The target is the ribonuclease P protein component.

Target sequence: MLPTENRLRRREDFATAVRRGRRAGRPLLVVHLRSGATDPHAPGESAPPTRAGFVVSKAVGGAVVRNQVKRRLRHLVCDRLSALPPGSLVVVRALPGAGDADHAQLARDLDAALQRLLGGGTR

Starting minibinder sequence: PSEEELMEELENILRRSAESGRPLSPEQTVMILFYFMSQLSPSYQDDIARLFQKYYGVDVDFIQ

All structures and binding effects here are computed and would need experimental confirmation.

## Variant 1

Is the binder's Arg16Glu variant stronger than the starting design? No, it is predicted to bind about as well. Neither side chain at this first-helix position keeps a lasting contact with the target, which may explain why charge reversal is tolerated. The starting design remains the template for further substitutions.

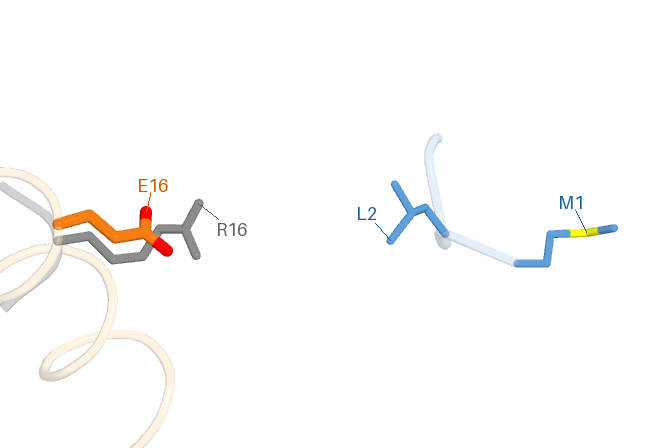
Arg16Glu with target Met1 and Leu2, showing the old side chain in gray, the new in orange and target residues in blue. The close-ups each come from a single predicted structure, whose polar contacts are dashed; the discussion ignores those that don't recur across predictions.

## Variant 2

How does Glu9Arg + Ser38Glu affect affinity? Predicted affinity increases, and this becomes the template. In the binder's second helix, Ser38 only grazes the target, whereas Glu38 forms a salt bridge with target Arg34. Position 9 has no persistent contact either way, but neither substitution is tested alone.

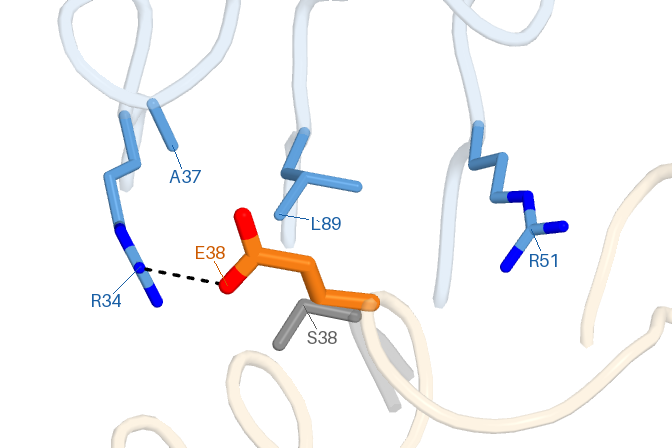
Ser38Glu with target Arg34, Arg51 and Leu89.

## Variant 3

Which way does affinity move with Asp59Glu? Nowhere; the prediction stays put. This binder strand residue keeps its backbone hydrogen bond to target Val56, while its salt bridge shifts from target Arg66 to Lys70, apparently an even trade.

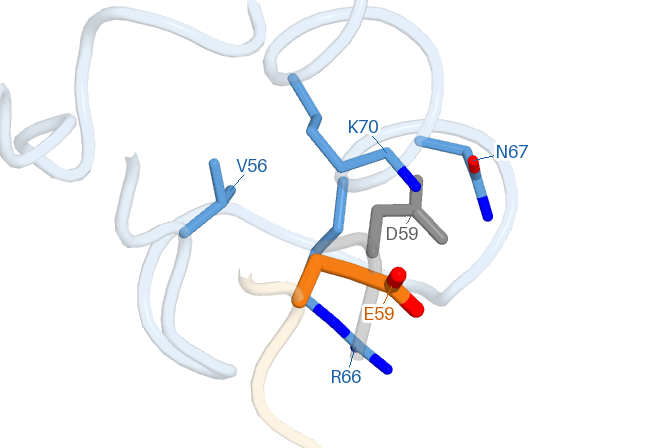
Asp59Glu with target Val56, Arg66 and Lys70.

## Variant 4

Would you expect Pro26Tyr + Glu38Phe to destabilise the complex? Yes, the predicted destabilisation is large. In the second helix, Tyr26 retains proline's contact with target Arg93 and adds a hydrogen bond to Ser57. Binder Phe38 lies against target Arg34 and Leu89 but forfeits the salt bridge. Lost charge, added bulk or lost proline rigidity could each contribute.

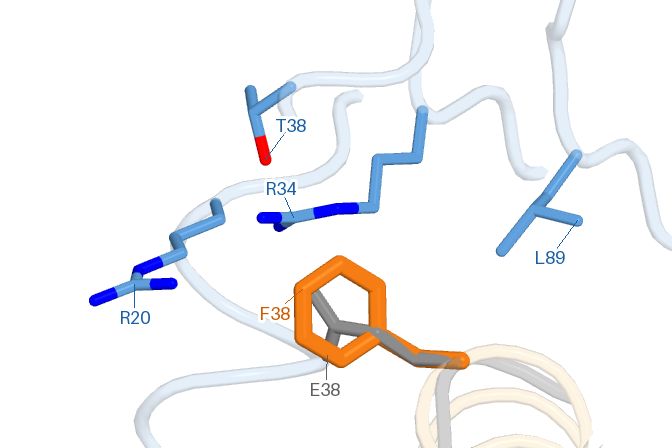
Glu38Phe with target Arg34 and Leu89, the old binder overlaid on the new pose.

## Variant 5

What's the verdict on Glu38Ser + Ala49Lys? Neutral: predicted binding is unchanged. Position 49, in the third helix, has no stable target contact before or after. Serine gives up the salt bridge to target Arg34, suggesting that this bridge alone may not explain the gain in variant 2.

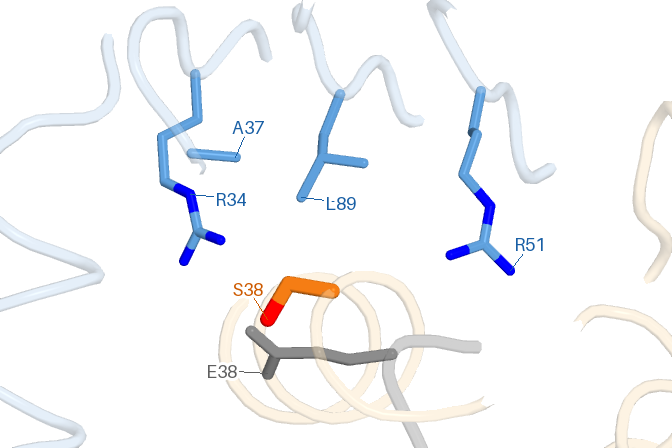
Glu38Ser with target Arg34, Arg51 and Leu89.

## Variant 6

Would Phe34Leu + Ile63Val be a gain or a loss for binding? Probably a loss, though the prediction is uncertain. In the second helix, Leu34 keeps target His32, Leu89 and Val91 but loses Leu33, Arg34 and Val90. In the binder's terminal loop, Val63 no longer reaches target Arg74, Val77 or Leu81. Thinner packing could matter, but the two effects cannot be separated.

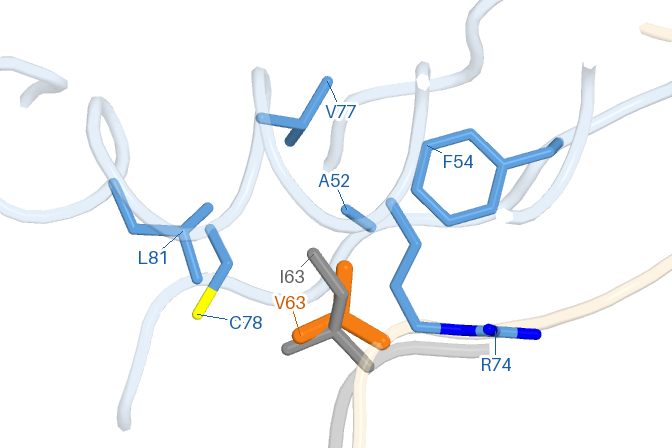
Ile63Val with target Phe54, Val77, Cys78 and Leu81.

## Variant 7

Is the Val30His + Gly57Asp variant a stronger binder? No, it is predicted to be weaker. Binder His30, in the second helix, adds hydrogen bonds to target Val91 and Arg93, and loop residue Asp57 forms salt bridges with target Lys58 and Arg66. These gains do not explain the decline; burying a polar ring or losing glycine's flexibility might.

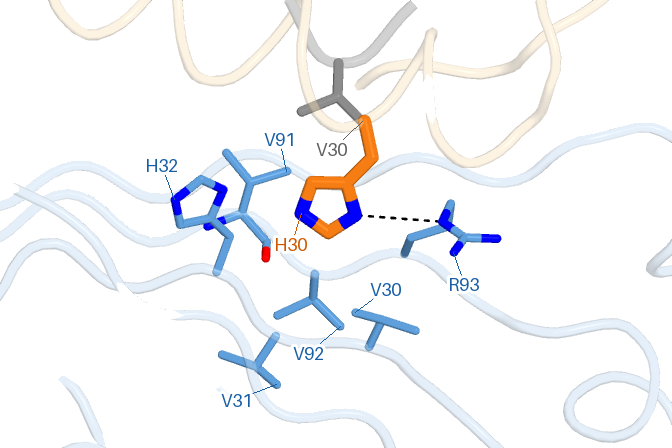
Binder Val30His with target His32, Val91 and Arg93.

## Variant 8

What effect does Pro26Leu + Gly57Gln have on affinity? Computed affinity decreases sharply. Binder Leu26 still meets target Arg93, and binder Gln57 gains a backbone hydrogen bond with target Lys58, so the contacts offer little explanation. Proline restricts the backbone and glycine permits unusual turns, so either may support the binder's shape.

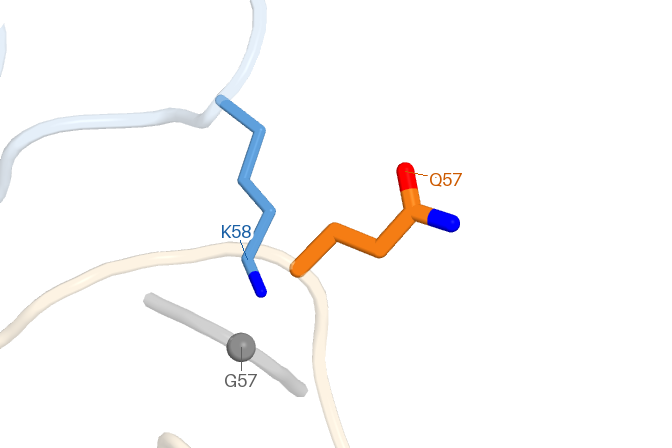
Gly57Gln with target Lys58.

## Variant 9

In which direction does Phe34Met + Asp59Glu move affinity? In neither, by the prediction. Met34 retains contact with target His32, Leu89 and Val91, while binder Glu59 again trades target Arg66 for Lys70 as its salt-bridge partner. Since Asp59Glu alone is neutral, methionine seems an adequate replacement for the ring.

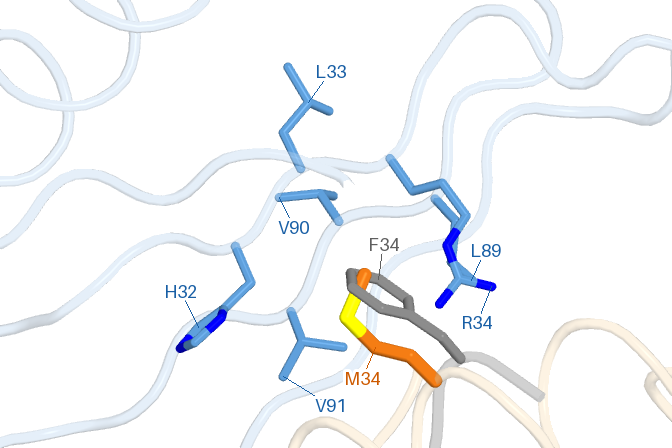
Phe34Met with target His32, Leu89 and Val91.

## Variant 10

Should Ile63Asp + Gln64Trp destabilise the complex? Yes, the modelled complex is less stable. Asp63 keeps the backbone hydrogen bond to target Ala52 but loses isoleucine's packing, including that with target Phe54, Cys78 and Leu81. Binder residue 64 shifts from target Pro49 to Arg51. A charge may suit the largely nonpolar pocket poorly, though tryptophan could share the blame.

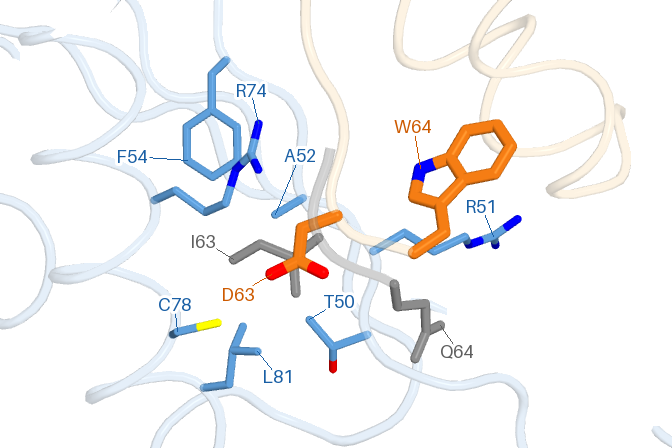
Ile63Asp + Gln64Trp with target Arg51, Ala52, Phe54 and Cys78.

## Variant 11

What's the verdict on Met37Phe? Unfavourable, with far weaker predicted binding. This second-helix residue keeps its backbone hydrogen bond to target Arg51 and its contact with Ala52, but exchanges packing against Arg51 for Gly53 and Leu89. A rigid ring plausibly fits this stretch of the target's sheet less well than flexible methionine.

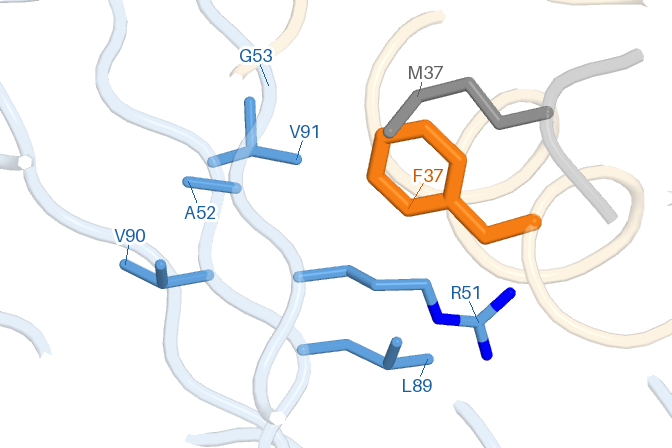
Met37Phe with target Arg51, Ala52, Gly53 and Leu89.

## Variant 12

Is Leu33Ile + Phe62Trp a gain or a loss? A predicted loss. Binder Leu33 rests against target Val91, which isoleucine only brushes. On the binder's strand, Trp62 preserves phenylalanine's contacts with target Gly53 and Arg74. Isoleucine's branching may suit the second helix poorly, or tryptophan may add unhelpful bulk.

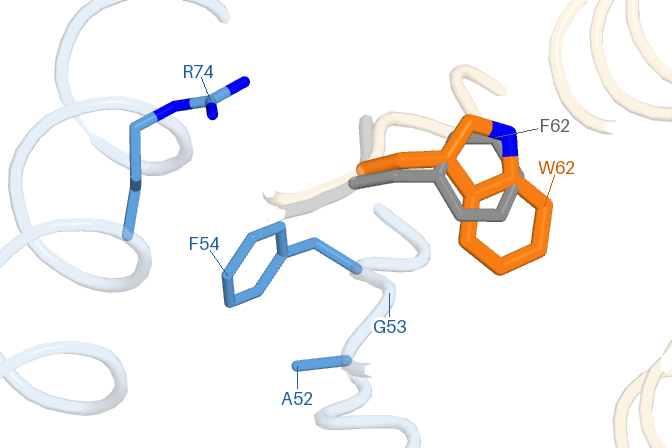
Phe62Trp with target Gly53 and Arg74.

## Variant 13

Does Gln53Tyr + Ile63Leu make a stronger binder? Yes, it is predicted to be stronger, and it becomes the template. Position 53, in the third helix, shows no consistent contact in either form. Leu63 occupies isoleucine's pocket, though without touching target Val77, and binder Glu27 gains a salt bridge to target Arg23. The contacts do not reveal which substitution helps.

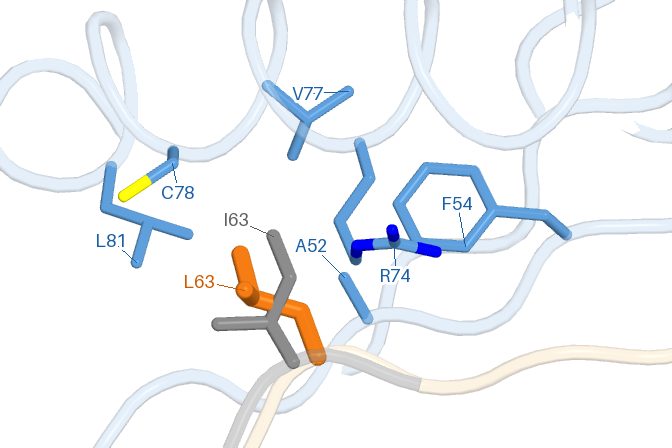
Ile63Leu with target Phe54, Val77, Cys78 and Leu81.

## Variant 14

How does affinity respond to Glu27Tyr + Gly57Tyr? No discernible effect is predicted. In the second helix, Tyr27 gives up the salt bridge to target Arg23, while binder Tyr57 makes fuller contact with target Lys58 than glycine does. The effects may cancel or both be small; glycine at 57 is evidently replaceable.

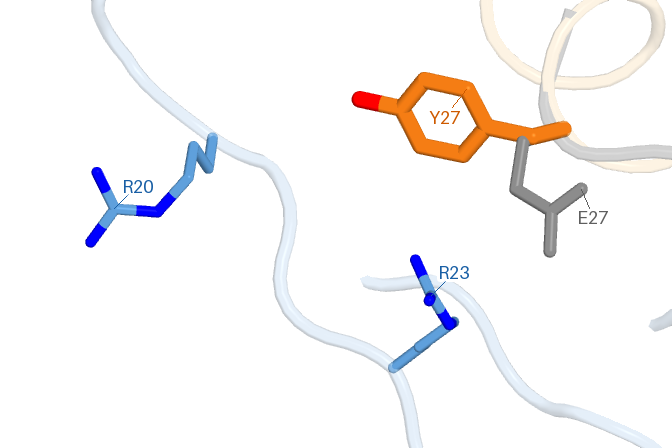
Glu27Tyr with target Arg20 and Arg23.

## Variant 15

Where does Leu63Asn take affinity? Nowhere; computed affinity holds steady. Asparagine loses contact with target Phe54, Arg74, Cys78 and Leu81, but keeps the backbone hydrogen bond to Ala52 and also bonds to it through its side chain. That may compensate, or filling the pocket may matter little.

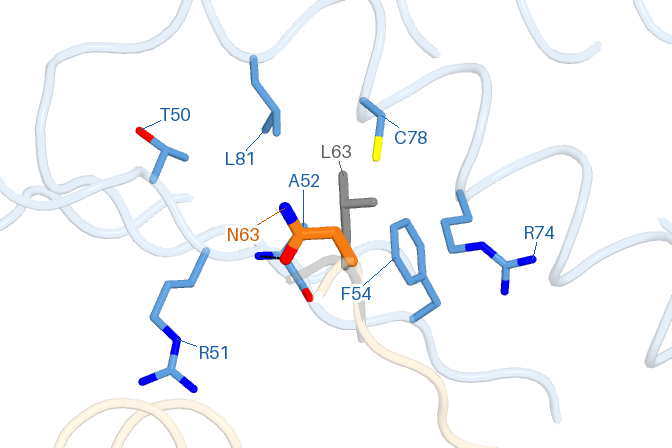
Leu63Asn with target Ala52, Phe54 and Cys78.

## Variant 16

Would you expect Val30Trp + Phe34Glu to destabilise the complex? Yes, destabilisation is predicted. Binder Trp30 leaves target Arg93 and spreads over much of the surface phenylalanine covers in the template. Binder Glu34 pairs with target Arg34 but retains packing only against Leu89. Both crowding and charge on a nonpolar patch are plausible causes.

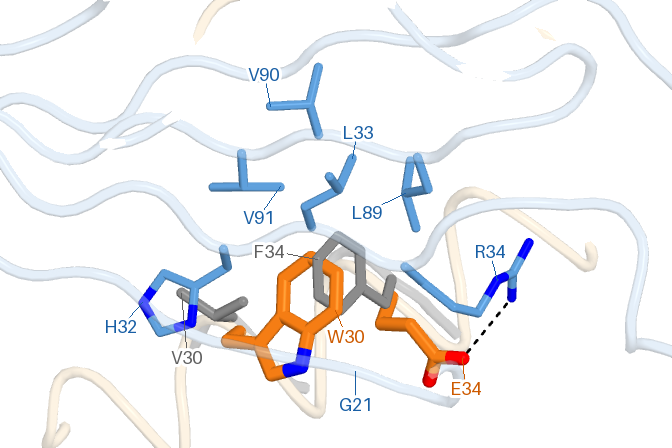
Val30Trp + Phe34Glu with target His32, Arg34, Leu89 and Val91.

## Variant 17

What's the verdict on Leu63Ala? Neutral, with no predicted change in binding. Alanine loses target Cys78 and Leu81 but still touches Phe54 and Arg74 and keeps the backbone bond to Ala52. Together with Leu63Asn, this suggests that the template does not need a large side chain here.

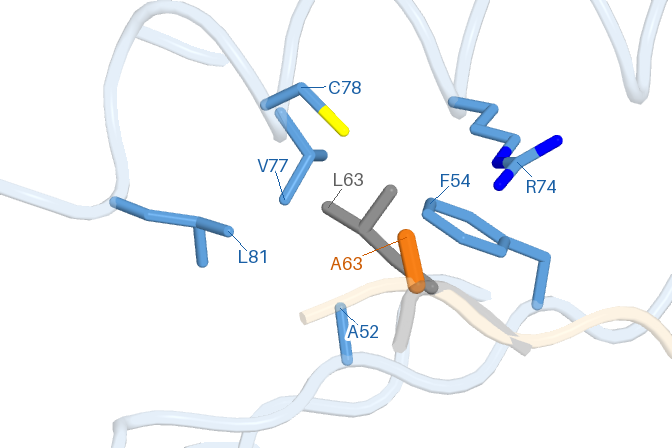
Leu63Ala with target Ala52, Phe54 and Arg74.

## Variant 18

Would Phe34Met alone be a gain or a loss? A slight predicted gain, making this the template. Methionine keeps target His32, Arg34, Leu89 and Val91 while releasing Leu33 and Val90, and binder Met37 now reaches target Gly53 and Leu89. A flexible chain may let its neighbour settle, a benefit small enough to go unseen in variant 9's different background.

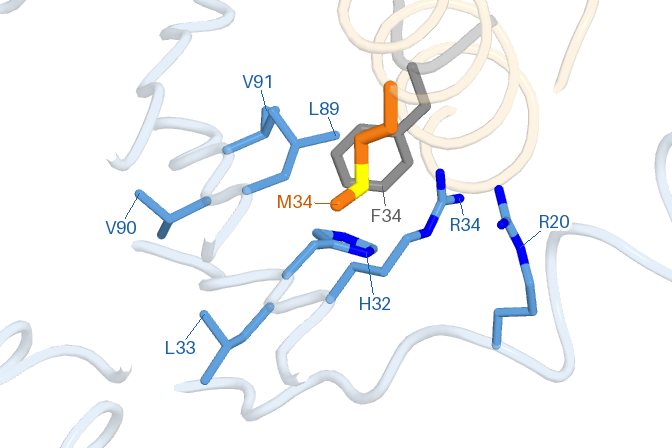
Phe34Met with target His32, Arg34, Leu89 and Val91.

## Variant 19

Is the Arg9Met + Gln39Arg variant a stronger binder? No, it is expected to bind about as well. Neither original residue has a steady target partner. Met9 now touches target Thr4 and Arg7, while Arg39, in the binder's second helix, approaches target Arg7, Arg20 and Arg34. Charge repulsion may offset the added packing.

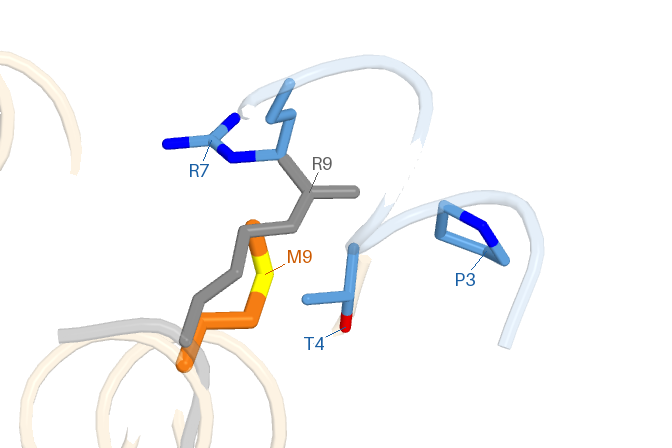
Arg9Met with target Pro3, Thr4 and Arg7.

## What the target wants

The best design is variant 18, carrying Glu9Arg + Phe34Met + Ser38Glu + Gln53Tyr + Ile63Leu. It is predicted to bind far better than the starting design.

Final sequence: PSEEELMERLENILRRSAESGRPLSPEQTVMILMYFMEQLSPSYQDDIARLFYKYYGVDVDFLQ

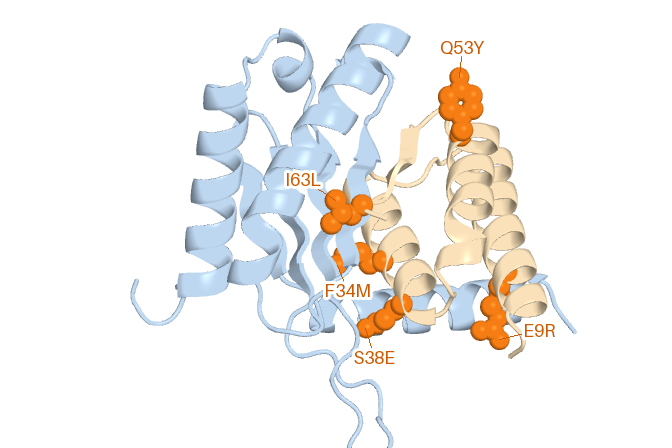
The final complex, with the target pale blue, the binder pale orange and side chains that differ from the start as orange spheres.

The predictions favour a helix that lays moderately sized nonpolar side chains on the target's sheet. Binder Val30, Leu33, Met34 and Met37 together cover target His32, Ala52, Gly53, Leu89 and Val91. Methionine is slightly preferred to phenylalanine at 34 and strongly preferred at 37. Binder Pro26, against target Arg93, seems worth keeping: both variants replacing it fare far worse, although each carries another substitution.

They also favour a strand and tail whose backbone pairs with the target's, joining binder positions 59, 61 and 63 to target Val56, Phe54 and Ala52. Leucine, asparagine and alanine all serve at 63. Nearby, binder Tyr53 touches target Lys58 in the final model.

Acidic binder residues complement the basic surroundings: Glu27 pairs with target Arg23 and Arg93, Glu38 with target Arg20 and Arg34, Asp59 with target Arg66 and Lys70, and Asp61 with target Arg74. Individual bridges often appear dispensable, and adding one does not ensure better predicted binding.

The predictions argue most directly against phenylalanine at 37. On the weaker evidence of paired substitutions, they also discourage bulky rings at 30 and negative charge at 34 or 63, where the binder faces largely nonpolar surface.